Ranking nanobody variants against a DUF3173 protein

The target was a DUF3173 domain-containing protein from Lactobacillales.

Target sequence: MRTATYKDLMNLGFPEHTSRDIIREAKKIAVKKFEEARKVDHNAVQLSKSPFDNRRLGIAPAEIVEQLIGIPLSK

Starting nanobody, numbered sequentially along the chain: QVQLVESGGGLVQPGGSLRLSCAASGFTLSSYLMTWVRQAPGKGPEWIATIQEDGNTRYADSTKGRFTISRDNAKNTLYLQMTSLKPEDTALYYCARYDLRPGSPTLLAYRGPGTQVTVSS

Modelled complex:
Amino acid sequence: MRTATYKDLMNLGFPEHTSRDIIREAKKIAVKKFEEARKVDHNAVQLSKSPFDNRRLGIAPAEIVEQLIGIPLSK
Amino acid sequence: QVQLVESGGGLVQPGGSLRLSCAASGFTLSSYLMTWVRQAPGKGPEWIATIQEDGNTRYADSTKGRFTISRDNAKNTLYLQMTSLKPEDTALYYCARYDLRPGSPTLLAYRGPGTQVTVSS
């Protein structure tokens, strides 16, 4: 799974605080999607929490970030 | 109420120039981060340029040095000046506004319908 940091957004001209806010929002969406998948499919890998629910990790799924901004991060 | 309307596209020969316009209504253009984005047939969207509220700009490598983003705050209009056009620049070009209000839980992107640029010899 491709991941993104706030620096990837700054490369597109987003200010730092905005870039960090977008990453934070994408992480919330990722955590929500992980929790919904866990409820539906017990064959999914069981974790105590989503890998994106770590406040110290400044990463989010690149696809979710791209959906939020309407612009691809790679290429 | 937010509206973006692009214009200035058309058919141009390689090496030619065009200036695209994005007329904004329902908001003050200089209060928001604005981008130009293009999409060629059968391809995904491609970021071209950004202008921040403070006027600071940034460009994609593919068009850097050939394209210039600017705005006229009195006319509430965003521009993309394109020079040294190549067939690879053929695409639908549109502008986008991002709503990054403090405390907002949702990023909102507004875009216009776009204007077609065709570069052909």
């Amino acid at each position: 799974m491709r991941t993104a940091t706030y620096k990837d957004l700054m490369n597109l001209g987003f200010p730092e605080h905005t870039s960090r806010d977008i990453i934070r929002e994408a992480k919330k969406i990722a955590v929500k999607k992980f929790e919904e998948a866990r409820k539906v499919d017990h064959n999914a890998v069981q974790l105590s929490k989503s890998p994106f629910d770590n406040r110290r990790l400044g990463i989010a799924p690149a696809e979710i970030v791209e959906q939020l901004i309407g612009i691809p991060l790679s290429k | 109420q937010v509206q973006l309307v692009e214009s200035g596209g058309g058919l141009v020969q390689p090496g030619g120039s065009l200036r695209l316009s994005c007329a904004a209504s329902g908001f003050t253009l200089s209060s928001y981060l604005m981008t130009w984005v293009r999409q060629a047939p059968g391809k995904g969207p491609e970021w071209i340029a950004t202008i921040q509220e403070d006027g600071n700009t940034r460009y994609a490598d593919s068009t850097k040095g050939r394209f210039t983003i600017s705005r006229d705050n009195a006319k509430n209009t965003l521009y993309l000046q394109m020079t040294s056009l190549k067939p690879e620049d053929t695409a639908l070009y549109y502008c986008a506004r991002y709503d990054l209000r403090p405390g907002s839980p949702t990023l909102l992107a507004y875009r216009g319908p776009g204007t077609q640029v065709t570069v052909s010899s």

All structures and outcomes here were computed rather than measured, and real binding may differ.

1. The first trial changed Leu33 to Tyr in the binder's CDR1, where the leucine rested against target Phe14. Binding-wise, the variant was predicted to be impaired relative to the start. It could not be placed reliably on the target, perhaps because the larger, more polar ring fitted poorly beside Phe14.

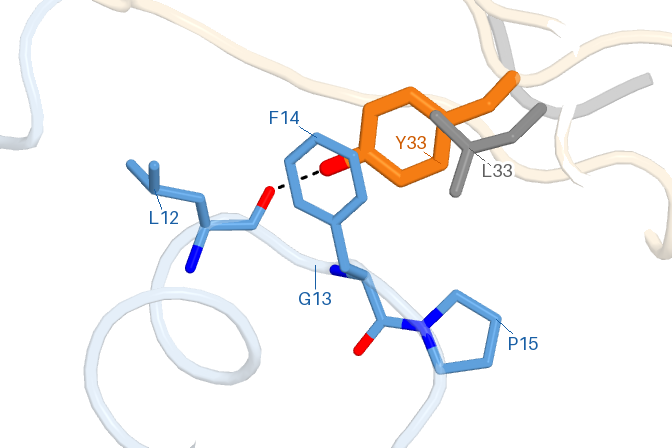
Leu33 to Tyr near target Leu12, Gly13, Phe14 and Pro15, with the old side chain gray, the new one orange and target residues blue. The close-ups each come from a single predicted structure, whose polar contacts are dashed; a bond that most other predictions lack is treated as absent in the text.

2. Three substitutions went into the starting design: Thr50 to Met and Arg58 to Tyr in CDR2, and Tyr98 to Trp in CDR3. Each original residue hydrogen-bonded to the target backbone, Thr50 at Leu12, Arg58 at Met10 and Asn11, and Tyr98 at Ile69. The predicted effect on binding was a reduction. No dependable pose emerged, and although disturbing those bonds was a plausible cause, no single substitution could be blamed.

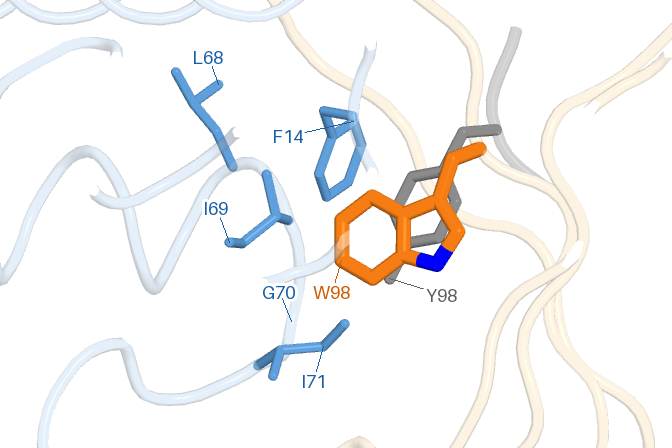
Tyr98 to Trp, overlaid on the earlier pose, with target Phe14 and Leu68 through Ile71.

3. This trial combined Thr50 to Met, Gln52 to Met and Arg58 to Gln. The original trio hydrogen-bonded along the target backbone from Met10 to Gly13, and Gln52 also touched target Pro15. The resulting sequence was expected to bind more loosely than the start. Its placement was uncertain, but methionine's poor hydrogen bonding may have left the target backbone short of partners.

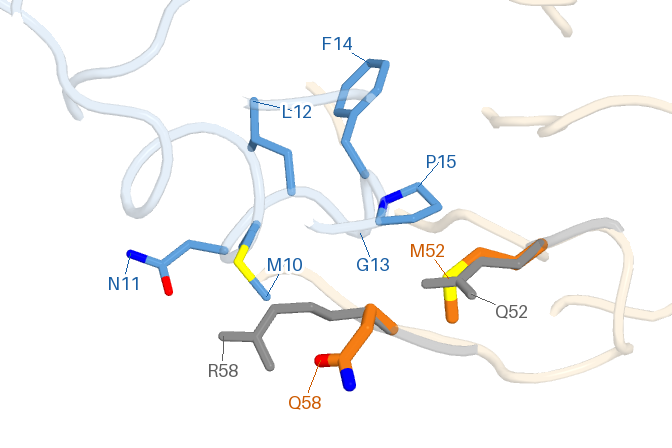
Arg58 to Gln and Gln52 to Met, overlaid on the earlier pose, beside target Met10 through Pro15.

4. Next came Leu33 to Gly, Thr50 to Ala and Leu100 to Val. On the target, Leu33 touched Phe14, Thr50 met Leu12 and Gly13, and Leu100 in CDR3 lay against helical Thr18. Predicted affinity after these substitutions: reduced. The binding geometry was unresolved, though shortening all three side chains probably removed useful packing, along with the threonine hydroxyl.

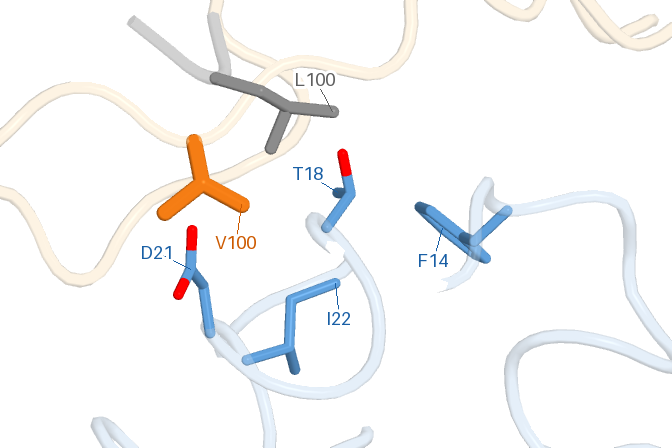
Leu100 to Val with target Phe14, Thr18, Asp21 and Ile22.

5. Tyr98 to Phe removed just a hydroxyl from a binder residue that packed against target Phe14 and Ile69 and hydrogen-bonded to the Ile69 backbone. When it was introduced into the starting design, modelled binding weakened. There was no trustworthy pose to inspect, but since the ring remained, the hydroxyl's hydrogen bond was the likely loss.

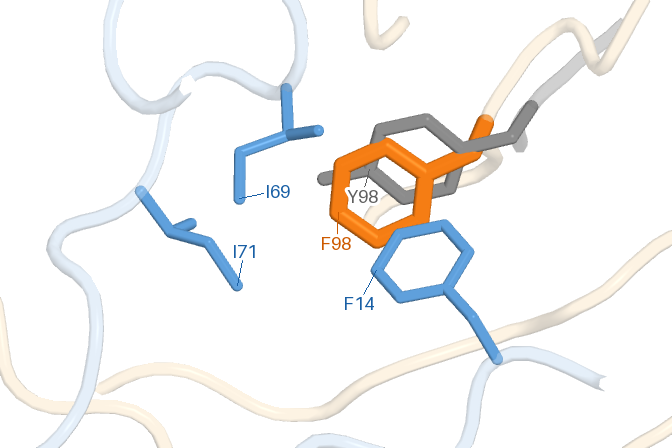
Tyr98 to Phe with target Phe14, Ile69 and Ile71.

6. Tyr98 to Ile replaced the same ring, beside target Phe14 and Ile69, with a branched aliphatic group. In terms of predicted binding, this variant was impaired. It found no convincing position on the target, suggesting that hydrophobicity alone could not replace tyrosine's reach and polar tip.

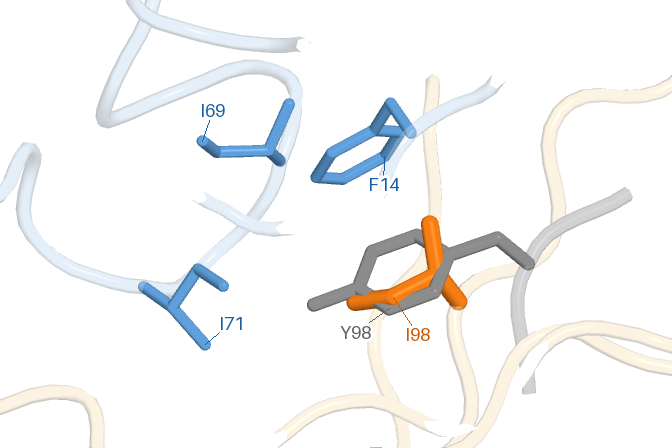
Tyr98 to Ile with target Phe14, Ile69 and Ile71.

7. Arg58 to Phe was combined with Pro105 to His and Leu108 to Met in CDR3. Arg58 bonded to the backbone of target Met10 and Asn11, Pro105 only grazed target Glu25, and Leu108 had no consistent partner. Judged against the start, the computed effect on binding was a large improvement, making this the best design so far. Phe58 lay against target Leu12 and Gly13, His105 reached target Ile29, and Met108 met target Gly70. Binder Leu107 gained a backbone-to-backbone hydrogen bond with target Leu68, while Gln52 lost touch with target Pro15. A better-seated CDR3 may have explained the gain, but the trial did not separate the three substitutions.

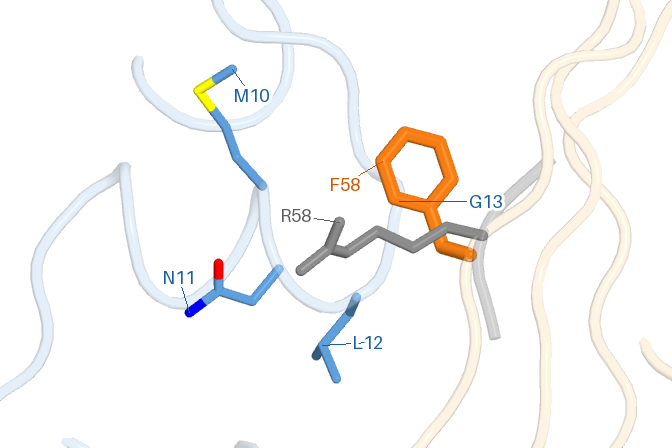
Arg58 to Phe with target Met10, Asn11, Leu12 and Gly13.

8. The new best design received Phe58 to Arg, His105 to Arg and Met108 to Leu, replacing the residues that touched target Leu12, Gly13, Ile29 and Gly70. This sequence was predicted to bind far more loosely. Arg58 regained a bond to the target Met10 backbone and Gln52 again touched target Pro15, but Arg105 and Leu108 scarcely reached the target, and Leu107 lost its backbone bond. The recovered CDR2 contacts apparently could not compensate for a less engaged CDR3.

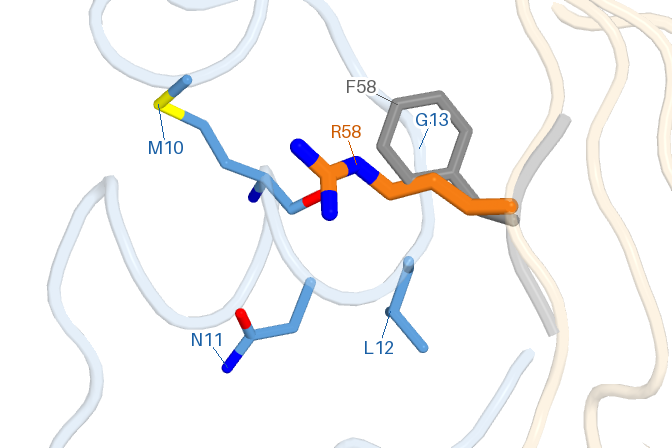
Phe58 to Arg with target Met10 through Gly13.

9. Gln52 to Leu removed the amide from a binder residue that hydrogen-bonded to the backbone of target Gly13. Expected affinity afterward: greatly reduced. The complex could not be modelled with confidence, but leucine's side chain cannot hydrogen-bond, which pointed to a need for a polar partner at this target loop.

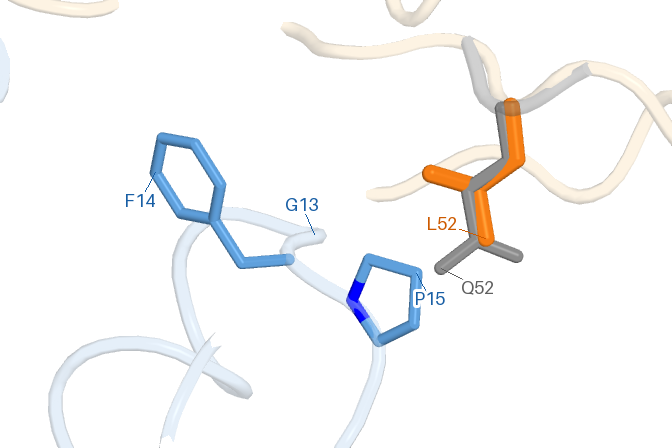
Gln52 to Leu, overlaid on the earlier pose, with target Gly13, Phe14 and Pro15.

10. His105 to Ile changed the binder residue lying against target Ile29. When it was introduced into the best design so far, predicted binding weakened. Ile105 settled against target Asp21 and Ile22 instead, and Leu107 lost both its packing with target Ile22 and its backbone bond to target Leu68. The isoleucine seemed to favor a different seating, at its neighbor's expense.

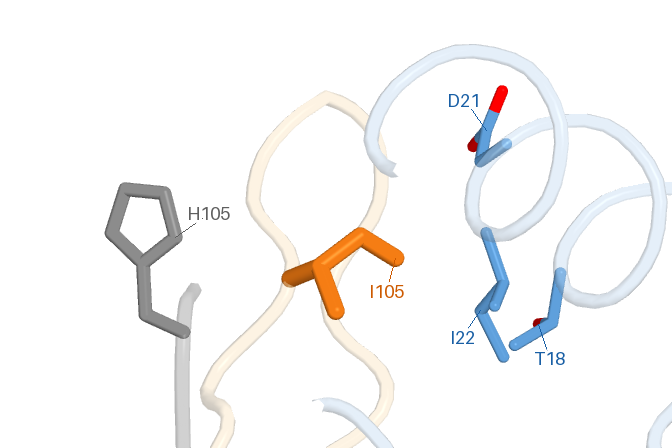
His105 to Ile, with the old binder overlaid on the new pose, near target Thr18, Asp21 and Ile22.

11. Thr50 to Ile altered the binder residue that bonded to the target Leu12 backbone and packed against target Gly13. Binding-wise, the variant was predicted to be severely impaired, and it had no reliable pose. Isoleucine kept threonine's branching but traded the hydroxyl for extra hydrocarbon, so a lost bond, crowding or both may have been responsible.

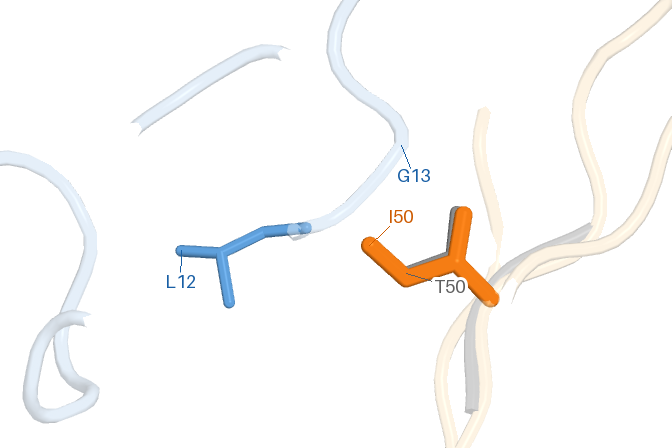
Thr50 to Ile, overlaid on the earlier pose, with target Leu12 and Gly13.

12. This trial made Phe58 to Ser, Tyr98 to Met and Gly103 to Arg. On the target, Phe58 covered Leu12 and Gly13, Tyr98 engaged Phe14 and Ile69, and Gly103 brushed Glu25. The modelled effect on binding, against the best design so far, was a large reduction. With no clear pose the cause stayed open, although the earlier single substitutions made the loss of Tyr98 a suspect.

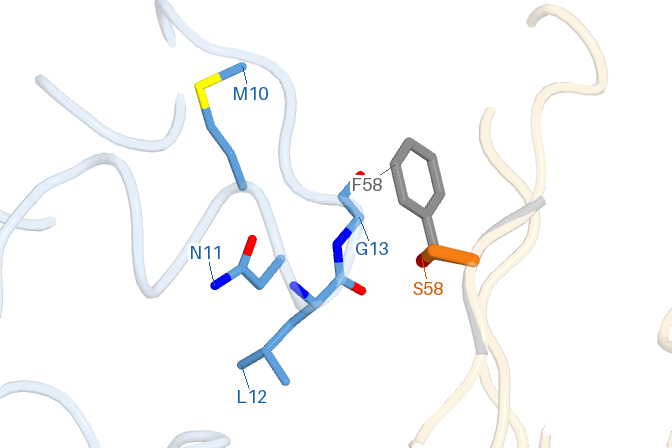
Phe58 to Ser, overlaid on the earlier pose, with target Met10 through Gly13.

13. Thr106 to Asn changed a CDR3 residue with no persistent target contact. The sequence containing it was predicted to bind more tightly and became the best design so far. Asn106 itself only skimmed target Leu68, but neighboring His105 gained a hydrogen bond to target Glu25 and packing against both Glu25 and Leu68. The benefit was probably indirect: asparagine tolerates backbone shapes that threonine disfavors, which may have helped the loop present the histidine.

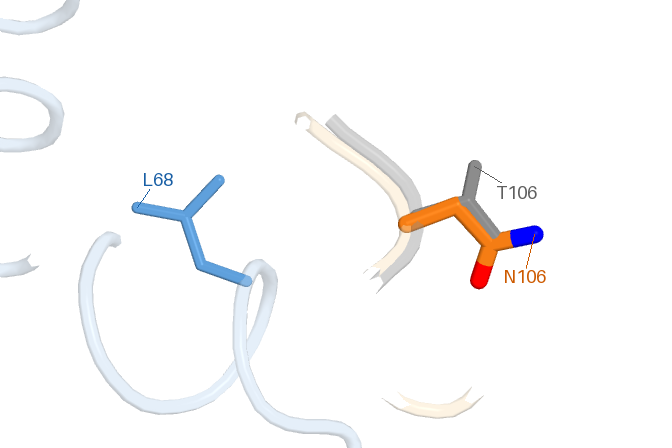
Thr106 to Asn with target Leu68.

14. With Asn106 carried forward, Phe58 to Arg was tried alone, replacing a ring that now rested on target Gly13. Computed affinity after the substitution: about the same, so Phe58 stayed. Arg58 hydrogen-bonded to the backbone and side chain of target Asn11, and framework Trp47 gained a bond to the target Leu12 backbone, while His105 lost packing with target Glu25 and Leu68. The tie suggested that the gain in trial 7 owed more to CDR3 than to Phe58, though the background here differed.

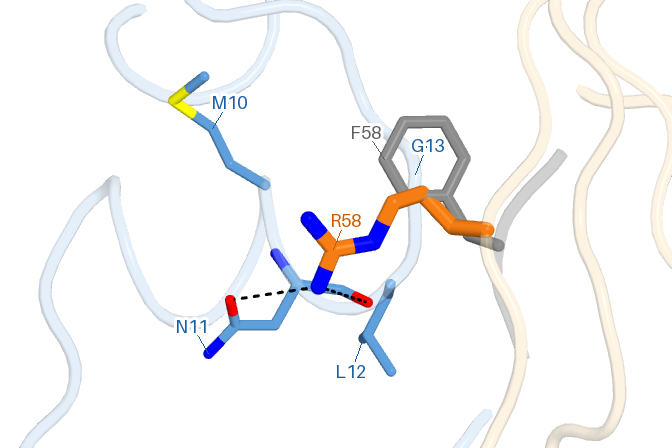
Phe58 to Arg beside target Met10, Asn11, Leu12 and Gly13.

15. Thr50 to Ser and Phe58 to Asn, both beside target Gly13, were joined by Leu107 to Val. Leu107 packed against target Ile22 and Leu68 and shared a backbone bond with the latter. When all three were introduced, predicted binding weakened sharply. No pose was credible enough to assign a cause, but the smaller side chains may have left gaps at both patches.

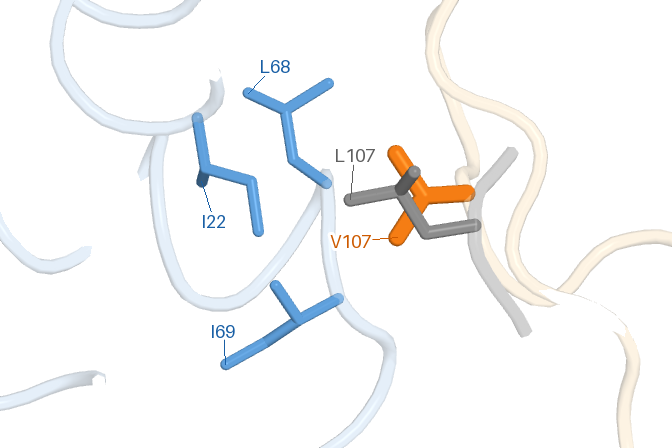
Leu107 to Val with target Ile22, Leu68 and Ile69.

16. Leu100 to Ile moved the branch point of a binder side chain touching target Phe14 and Thr18. For predicted binding, the variant was essentially unchanged, and Leu100 was kept. Ile100 held only the Thr18 contact. The binder's Gly103 backbone gained a hydrogen bond to target Glu25 as His105 let go of it, and framework Pro45 lost contact with target Pro72. These shifts may have roughly cancelled.

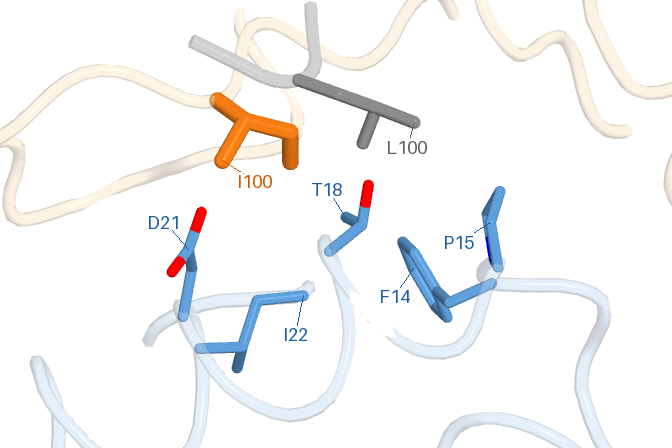
Leu100 to Ile with target Phe14, Pro15, Thr18, Asp21 and Ile22.

17. CDR3 received Tyr98 to Phe, Ser104 to Asn and Leu107 to Pro. Tyr98 and Leu107 bonded to the target backbone at Ile69 and Leu68 respectively, while Ser104 lightly touched target Glu25 and Leu68. The expected effect on binding was a large reduction. Phe98 packed against target Phe14, Thr18 and Ile22, Pro107 kept only its packing with target Leu68, and Asn104 grazed that same residue. Binder Leu100 shifted to target Asp21 and Ile22. Both bonds to the target backbone were gone, a likely cause given that phenylalanine lacks the hydroxyl and proline lacks a backbone NH.

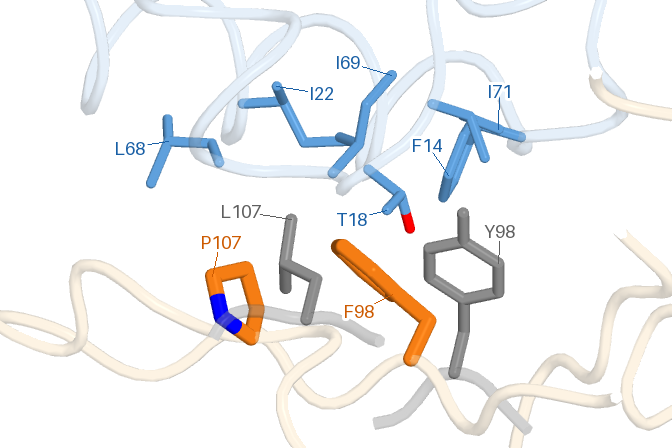
Tyr98 to Phe and Leu107 to Pro with target Phe14, Thr18, Ile22, Leu68, Ile69 and Ile71.

18. Leu33 to Phe, Phe58 to Leu and Leu107 to His replaced the binder's partners for target Phe14, Gly13 and the Ile22 and Leu68 pair, respectively. This sequence was modelled as binding far more loosely. Its orientation remained uncertain, leaving crowding at position 33 and a polar ring at position 107 as possible explanations.

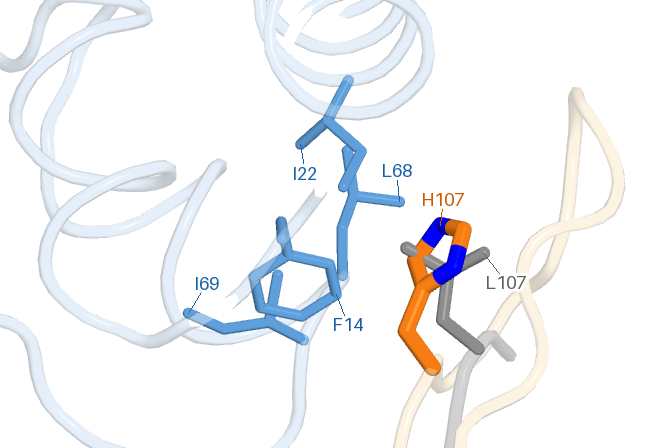
Leu107 to His with target Phe14, Ile22, Leu68 and Ile69.

19. Leu107 to Trp enlarged the binder side chain lying against target Ile22 and Leu68. Predicted affinity after this substitution: reduced. Trp107 touched both residues and also target Asp21 and Glu25, but the backbone bond to Leu68 disappeared, and His105 lost its packing with target Ile29 and Leu68. The bulky indole probably won its wider footprint by unseating the loop.

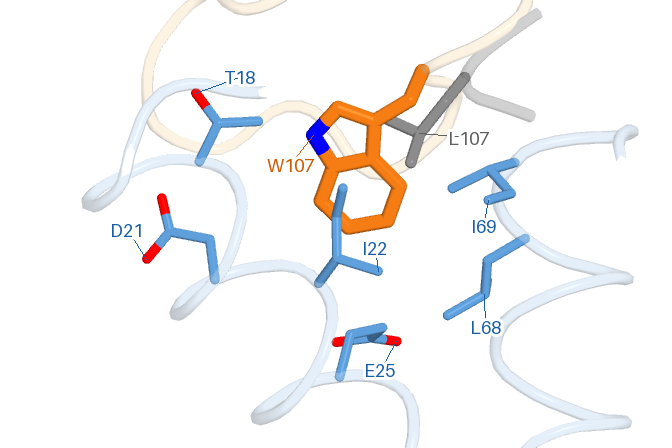
Leu107 to Trp with target Thr18, Asp21, Ile22, Glu25, Leu68 and Ile69.

The best design overall came from trial 13 and carried Arg58 to Phe, Pro105 to His, Thr106 to Asn and Leu108 to Met. It was predicted to bind far better than the start, with moderate confidence in the modelled interface.

Final sequence: QVQLVESGGGLVQPGGSLRLSCAASGFTLSSYLMTWVRQAPGKGPEWIATIQEDGNTFYADSTKGRFTISRDNAKNTLYLQMTSLKPEDTALYYCARYDLRPGSHNLMAYRGPGTQVTVSS

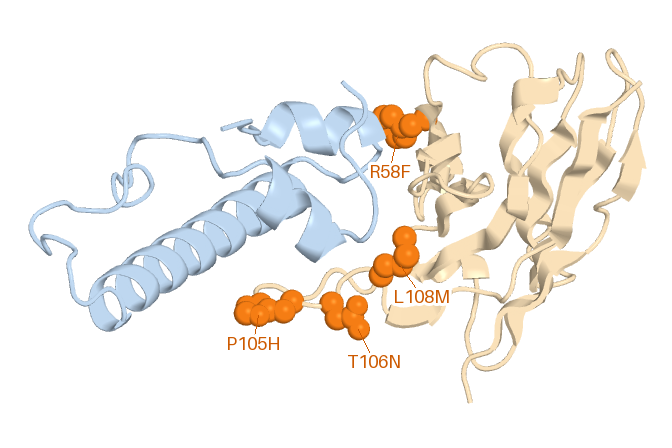
The whole final complex, with the target pale blue, the binder pale orange and the side chains that differ from the start as orange spheres.

Against this target, the predictions favored a binder that supplied hydrogen bonds to exposed backbone: Thr50 to target Leu12, Gln52 to target Gly13 and Tyr98 to target Ile69. Nonpolar single substitutions at each position lowered predicted binding. Hydrophobic packing surrounded these bonds, with binder Leu33 and Leu100 against target Phe14, and framework Val37, Pro45 and Trp47 covering target Leu12, Ile71 and Pro72.

The predictions also favored a CDR3 seated against the target's helices. That meant histidine at 105 for target Glu25 and Ile29, asparagine beside it at 106, and leucine at 107 to fit target Ile22 and Leu68 while keeping the backbone bond. Met108 added contact with target Gly70 but was never tested alone. Binder position 58 accepted Phe or Arg, and position 100 accepted Leu or Ile. The changes to avoid were stripping polar groups from 50, 52 or 98, putting isoleucine at 105, and placing bulky rings at 33 or 107.